# Sequence changes in a minibinder against At1g51970

Our target was the putative B3 domain-containing protein At1g51970, from Brassicaceae.

Target sequence: MAQELDLELGLAPYDPWVLKKNLTESDLNNGFIILPKQDFEKIIRQMERGLVKNLGNGVEVKVHIIEEGPESDDYTLTLVKCRGNCMFRGGWYNMVKAKCYKPDDEIGLMWDKWSRRFLFHHIN

Starting binder, 70 residues: GSSSIKAWLNKKQGYLVFRDSEGNVKVLPIKKKSAEAIRKSARKAVKSMPKEDAEAFLKAVEKVIKILEQ

A model of the two together, with the target as the first chain:
Amino acid sequence: MAQELDLELGLAPYDPWVLKKNLTESDLNNGFIILPKQDFEKIIRQMERGLVKNLGNGVEVKVHIIEEGPESDDYTLTLVKCRGNCMFRGGWYNMVKAKCYKPDDEIGLMWDKWSRRFLFHHIN
Amino acid sequence: GSSSIKAWLNKKQGYLVFRDSEGNVKVLPIKKKSAEAIRKSARKAVKSMPKEDAEAFLKAVEKVIKILEQ
Repeated sequence: MAQELDLELGLAPYDPWVLKKNLTESDLNNGFIILPKQDFEKIIRQMERGLVKNLGNGVEVKVHIIEEGPESDDYTLTLVKCRGNCMFRGGWYNMVKAKCYKPDDEIGLMWDKWSRRFLFHHIN
Repeated sequence: GSSSIKAWLNKKQGYLVFRDSEGNVKVLPIKKKSAEAIRKSARKAVKSMPKEDAEAFLKAVEKVIKILEQ
């Protein structure tokens, strides 16, 4: 099998953050974040069927923040999909508080199949 | 999938992106890390990968390290 490494000067040509959102004051204060539906549906297709099957009742998922910091970079959140709304709750407020995110910060999310967890990126 | 295995360096944001033969994507942080720290995290990451993907991933990591050491 031929393998290809496609590197460009100083910039990645591929954006791995399937889901992006600008954080709102509500996201920071309400204990949950509603995830953009169209982006999250792309992530669902990559997740294990057993997890997806139970999203209506809520499932605990591991989330790893790729920026190293003095607080924990690993969190367990509750992921729920109900009547067209996809959200993280349960643990979300603690994660936000620990990382001191602000209104209008942009975040990115993707699924890491090998570690069976979400990767979370504070883009700016 | 029969897609090719690819990798990309996001030098500004400080991570490597790797896409395996089935289209699954992995991000490996590299920002402010020594070459040995990057290798250590890469070796840990590949423990859950099939052999072919692991070999390609480690090859991509070594290419990135060479670029960073220039």

Every structure here came from a model, and every effect on binding was computed from those structures rather than measured.

## 1. L9N and M49S

We began with L9N and M49S in the binder, and this mutant was predicted to bind far worse than the start. The starting design therefore stayed the reference, meaning the best design so far.

In that reference, binder L9, on the first strand, made a backbone hydrogen bond with target A12, while binder M49 rested against target W114 from a loop. The mutant could not be placed reliably on the target. Losing hydrophobic side chains may have hurt the interface or the fold, but we could not tell which.

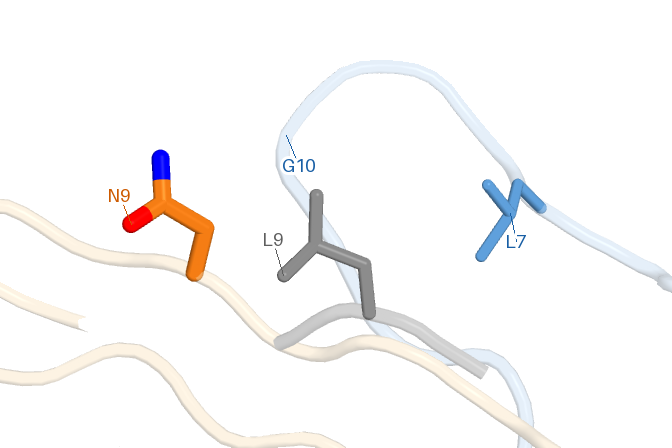
L9N near target L7 and G10, with the mutant overlaid on the reference pose, the old side chain gray, the new one orange and target residues blue. These views use one predicted model apiece and draw its polar contacts as dashes; the discussion ignores those that don't recur across predictions.

## 2. W8K and S34D

Next came W8K with S34D, which finished far behind in the prediction. Binder W8, also on the first strand, had lain against target A12, P13 and Y14, whereas the binder's loop residue S34 had no consistent partner. No dependable pose emerged for the mutant. The likelier culprit was W8K, since a flexible, charged lysine is a poor replacement for a broad ring beside proline and tyrosine.

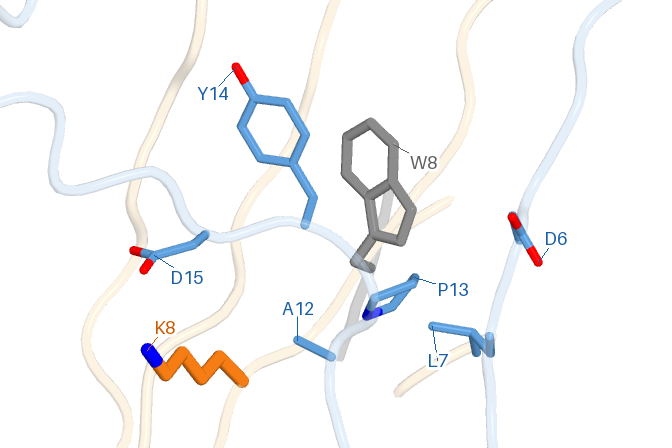
W8K overlaid on the reference pose, near target A12, P13 and Y14.

## 3. K11R and K26E

The mutant carrying K11R and K26E was a poorer predicted binder. At binder loop position 11, arginine leaned on target G10 just as lysine had. The larger change was on the third strand, where binder K26 had formed a salt bridge with target D112. Glutamate kept the contact with target W114 but put a negative charge beside that aspartate. This repulsion probably outweighed new packing of binder W8 and V64 against target E8 and L7, respectively.

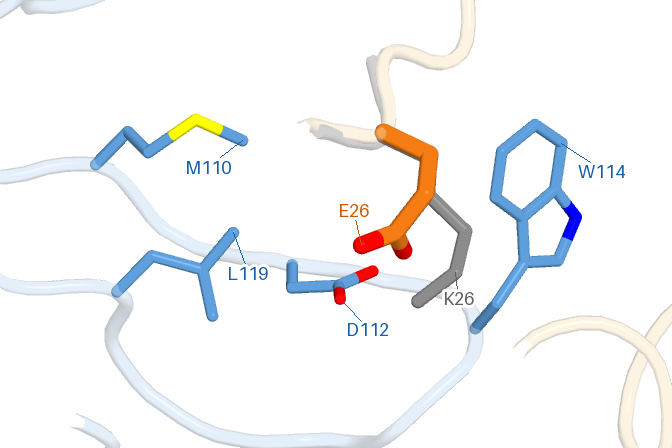
K26E with target M110, D112, W114 and L119.

## 4. W8I and Y15I

What about exchanging aromatic rings for isoleucine? W8I with Y15I was predicted to weaken binding greatly. Binder Y15, on the second strand, had hydrogen-bonded to target W17 and nestled among W17, I66 and H121. Isoleucine there packed against target P16 instead. At binder position 8, isoleucine kept target Y14 but lost A12 and P13.

Other contacts shifted too: the first strand gained backbone hydrogen bonds, while binder E22 lost its salt bridge to target K113. Apparently, being hydrophobic was not enough to replace the reach and shape of these rings.

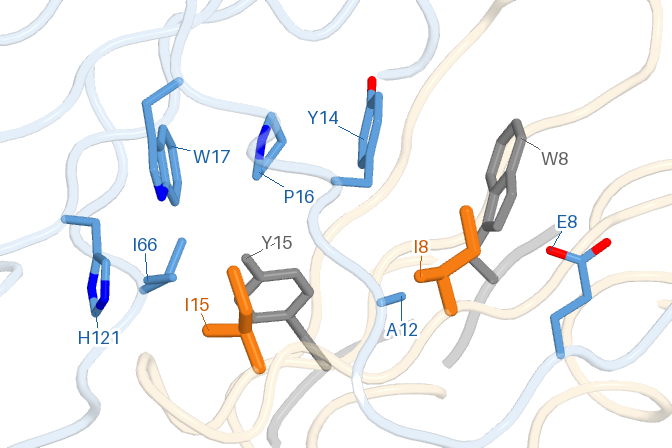
Y15I and W8I among target A12, Y14, P16, W17, I66 and H121.

## 5. I5T and K11T

I5T and K11T left predicted binding about the same, and the reference stood. On the binder's first strand, I5 had only grazed target Q3 and E4, and threonine grazed target L5 instead. Binder position 11 went from packing against target G10 to brushing it. Neither original side chain seemed to contribute much.

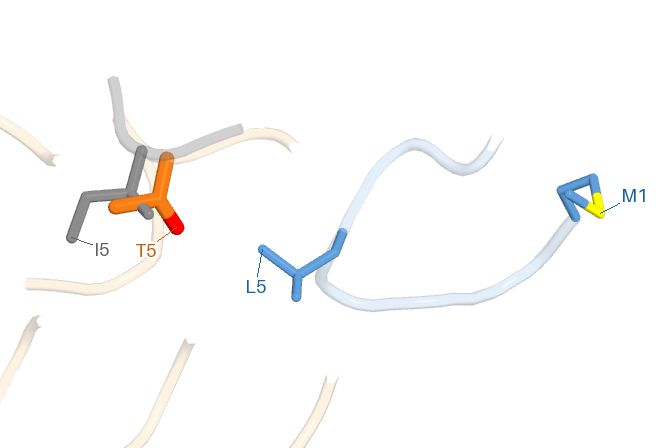
I5T beside target M1 and L5.

## 6. Q13R and K33R

With Q13R and K33R, both in loops, the binder was predicted to bind better, and both substitutions passed into a new reference. Binder Q13 had hydrogen-bonded to target H121. Arginine instead lay against target I123 and hydrogen-bonded to its backbone, a job suited to a long side chain with a hydrogen-donating tip.

Meanwhile, binder position 33 gave up a salt bridge with target E68 for faint contact with E67, G69 and P70, and binder N10 lost its packing with target A12. That made Q13R the more plausible source of the gain, though it was never tested alone.

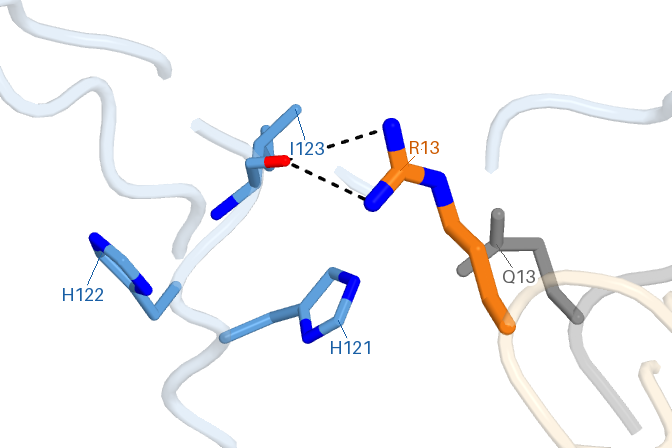
Q13R alongside target H121, H122 and I123.

## 7. K26T and I67V

K26T with I67V came out roughly level with the new reference in the prediction and was not kept. Binder T26 replaced the salt bridge to target D112 with a hydrogen bond. It no longer packed against target W114, although binder P50 now did. On the binder's second helix, valine at 67 met target L9 as isoleucine had. So a neutral hydroxyl appeared to be an acceptable partner for the target's aspartate.

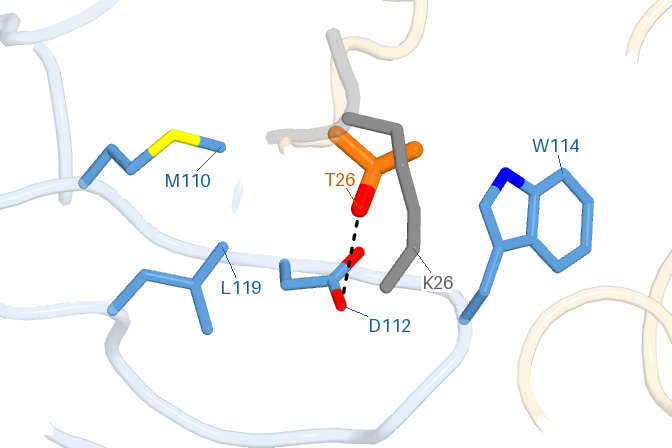
K26T with target M110, D112, W114 and L119.

## 8. D20G and S41E

The pair D20G and S41E was computed to be unfavorable. Binder D20, on the second strand, had sat against target W114, which glycine hardly reached. Position 41, on the binder's first helix, had no lasting target contact before or after. Binder F18 and D53 picked up contact with target W114, so the contacts did not fully explain the loss. Glycine may also have loosened the strand.

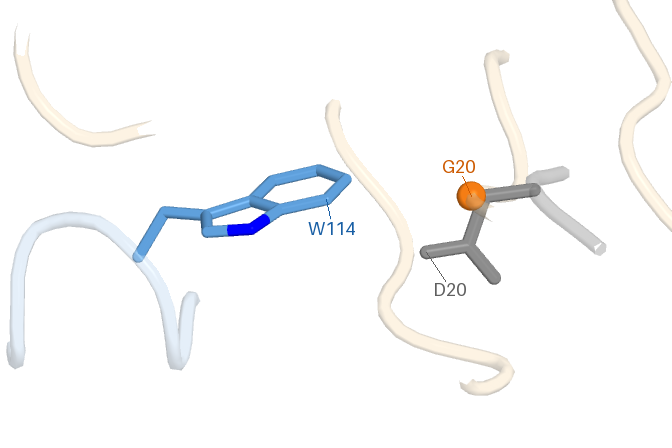
D20G next to target W114.

## 9. I5P and S48E

I5P and S48E made little difference to predicted binding, so the reference stayed. Proline at binder position 5 skimmed target E4, where isoleucine had skimmed L5 and D6. On the first helix, binder E48 packed against target W114 more fully than serine had in this reference, while binder K6 lost contact with target D6. These changes may have been minor, or may have cancelled out.

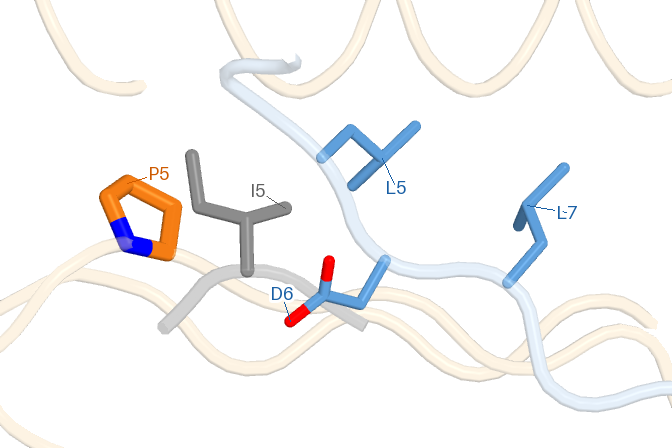
I5P near target L5, D6 and L7.

## 10. R13Y and P29W

R13Y with P29W gave a far poorer predicted binder. Binder R13 had engaged target I123, and binder P29, on the third strand, had fitted against target I66. The mutant's placement was too uncertain to read new contacts from. Tyrosine may have failed to reproduce arginine's bond to the target backbone, or tryptophan may have been too bulky for proline's place.

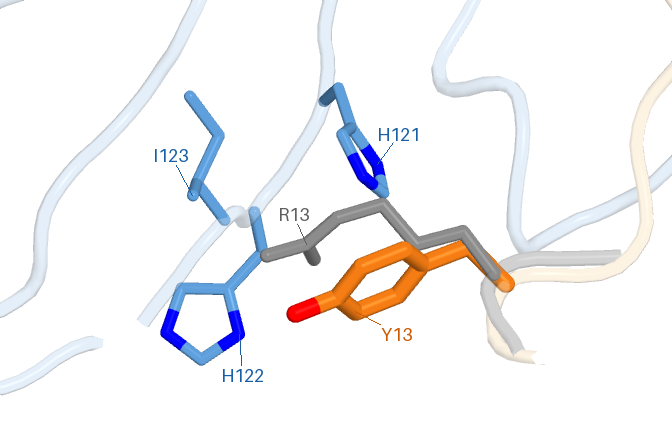
R13Y overlaid on the reference pose, beside target H121, H122 and I123.

## 11. R19K and K26A

R19K and K26A together fell far behind the reference in the prediction. Binder position 19, on the second strand, only brushed target Y14 with either side chain. Alanine at binder position 26 still touched target W114 but offered nothing to D112, and binder R13 also lost its hold on target I123. Set beside the threonine and glutamate mutants, this suggested that target D112 needed a positive charge or a hydrogen-bond donor opposite it.

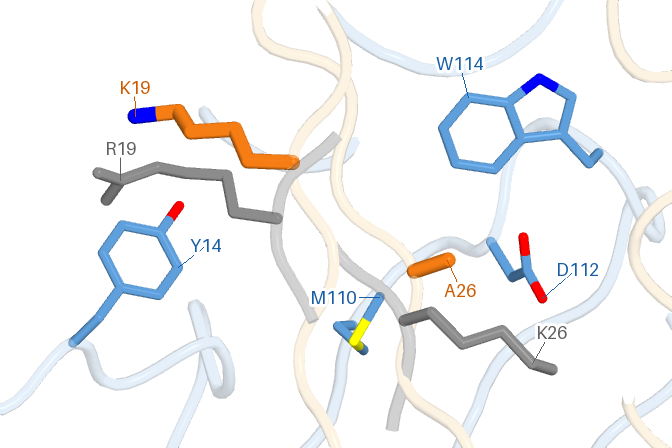
K26A and R19K with target Y14, M110, D112 and W114.

## 12. K26E and A56L

K26E returned, now with A56L, and the mutant was predicted to bind far worse. Binder A56, on the second helix, had made no regular target contact, and the mutant had no trustworthy pose. Replacing the salt bridge to target D112 with like charges was again a plausible cause. The drop was larger than in mutant 3, so leucine may have added trouble, although the reference had also changed.

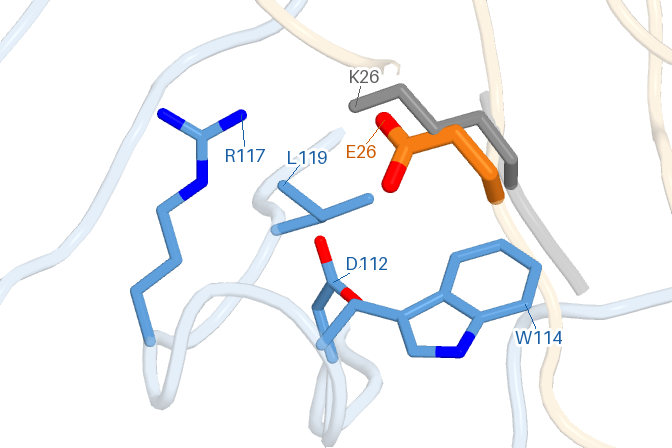
K26E with target D112, W114, R117 and L119.

## 13. L9R and Y15F

The combination of L9R and Y15F was computed to be strongly unfavorable. In this reference, binder L9 only glanced off target G10, while binder Y15 lay against target P16, W17 and H121 and hydrogen-bonded to W17. The mutant found no convincing position. It was tempting to blame phenylalanine's missing hydroxyl, but arginine in place of leucine could also have disturbed the binder's fold.

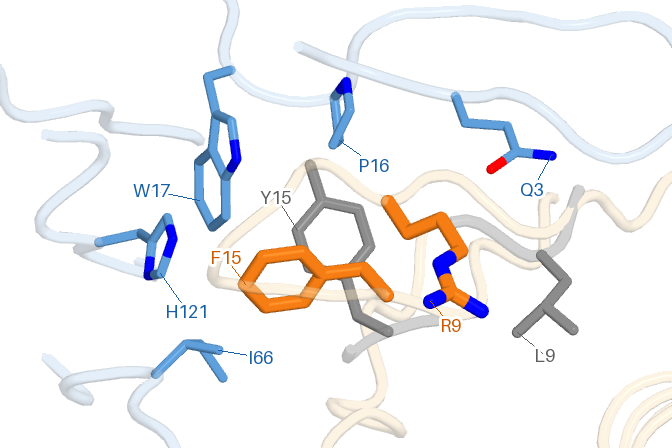
Y15F and L9R with target Q3, P16, W17, I66 and H121.

## 14. W8K and A56E

Paired this time with A56E, W8K again gave a far poorer predicted binder. The ring that had rested on target Y14 was gone, and the modelled arrangement was unreliable. Both W8K mutants had their other substitution at a position without sustained target contact, which strengthened the suspicion that the tryptophan mattered.

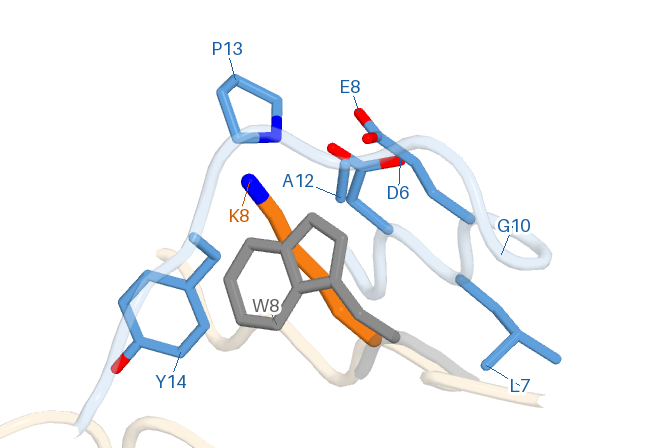
W8K near target E8, A12, P13 and Y14.

## 15. I5V and Y15E

I5V with Y15E was predicted to weaken binding severely, and the mutant's pose remained unresolved. Binder I5 had only light contact with target L5 and D6, and mutants with threonine or proline there had held level. Suspicion therefore fell on Y15E, which put a charged group where a ring had met target P16, W17 and H121.

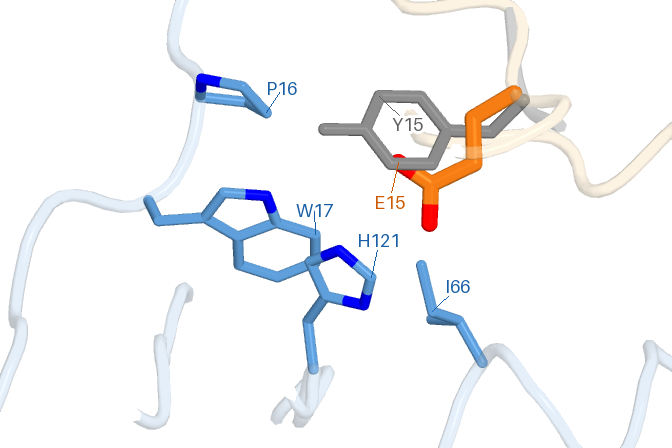
Y15E overlaid on the reference pose, among target P16, W17, I66 and H121.

## 16. K32G and I67V

K32G with I67V came out ahead in the prediction and became the reference. The binder's loop residue K32 had lacked a steady partner, and glycine there lightly touched target G69 and P70. Binder V67 kept the contact with target L9. Elsewhere, binder F18 gained packing against target W114, and binder V27 traded target M110 for I66 and L119.

Glycine's flexibility may have let the loop and neighboring strand settle differently. The level result of mutant 7, which also carried I67V, pointed toward K32G, but K26T could have masked a benefit from valine there.

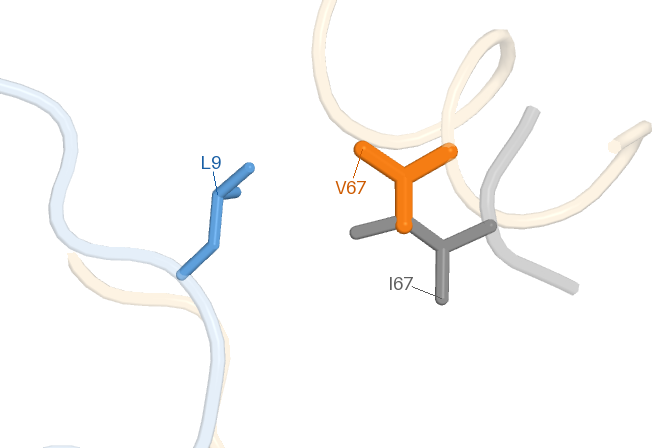
I67V beside target L9.

## The final design and what this target wanted

Mutant 16 was the best design overall. It carried Q13R, K32G, K33R and I67V, had a confidently modelled interface, and was predicted to bind far better than the start.

Final binder: GSSSIKAWLNKKRGYLVFRDSEGNVKVLPIKGRSAEAIRKSARKAVKSMPKEDAEAFLKAVEKVIKVLEQ

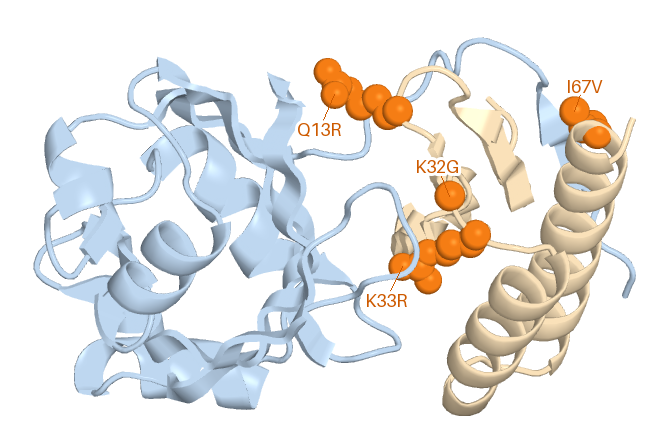
The whole final complex, with the target pale blue, the binder pale orange and the side chains that differ from the start as orange spheres.

So what did the predictions favor? Because substitutions came in pairs, the lessons for single positions were inferences. First, they favored keeping the binder's aromatic residues W8 and Y15. In the final model, W8 lay against target E8, P13 and Y14, flanked by backbone hydrogen bonds from binder A7 and L9 to the target strand bearing D6 and E8. Binder Y15 hydrogen-bonded to target W17 and also met I66 and H121.

Second, they favored well-matched polar partners: lysine at binder position 26 opposite target D112, with threonine tolerated, and arginine at 13 reaching the backbone of target I123. The favored binder loop had glycine at 32, between K31, salt-bridged to target E68, and R33, hydrogen-bonded to target G69 and S72.

Third, the best design kept compact nonpolar side chains at binder positions 27 and 29 against target I66, and surrounded target W114 with binder residues including F18, D20, S48 and M49. Binder positions 5, 11, 48 and 67 allowed some variation.

The predictions argued against an acid or alanine at binder position 26 and against replacing W8 or Y15. Less certainly, they also argued against polar residues at 9, tyrosine at 13, glycine at 20, a bulky ring at 29 and serine at 49.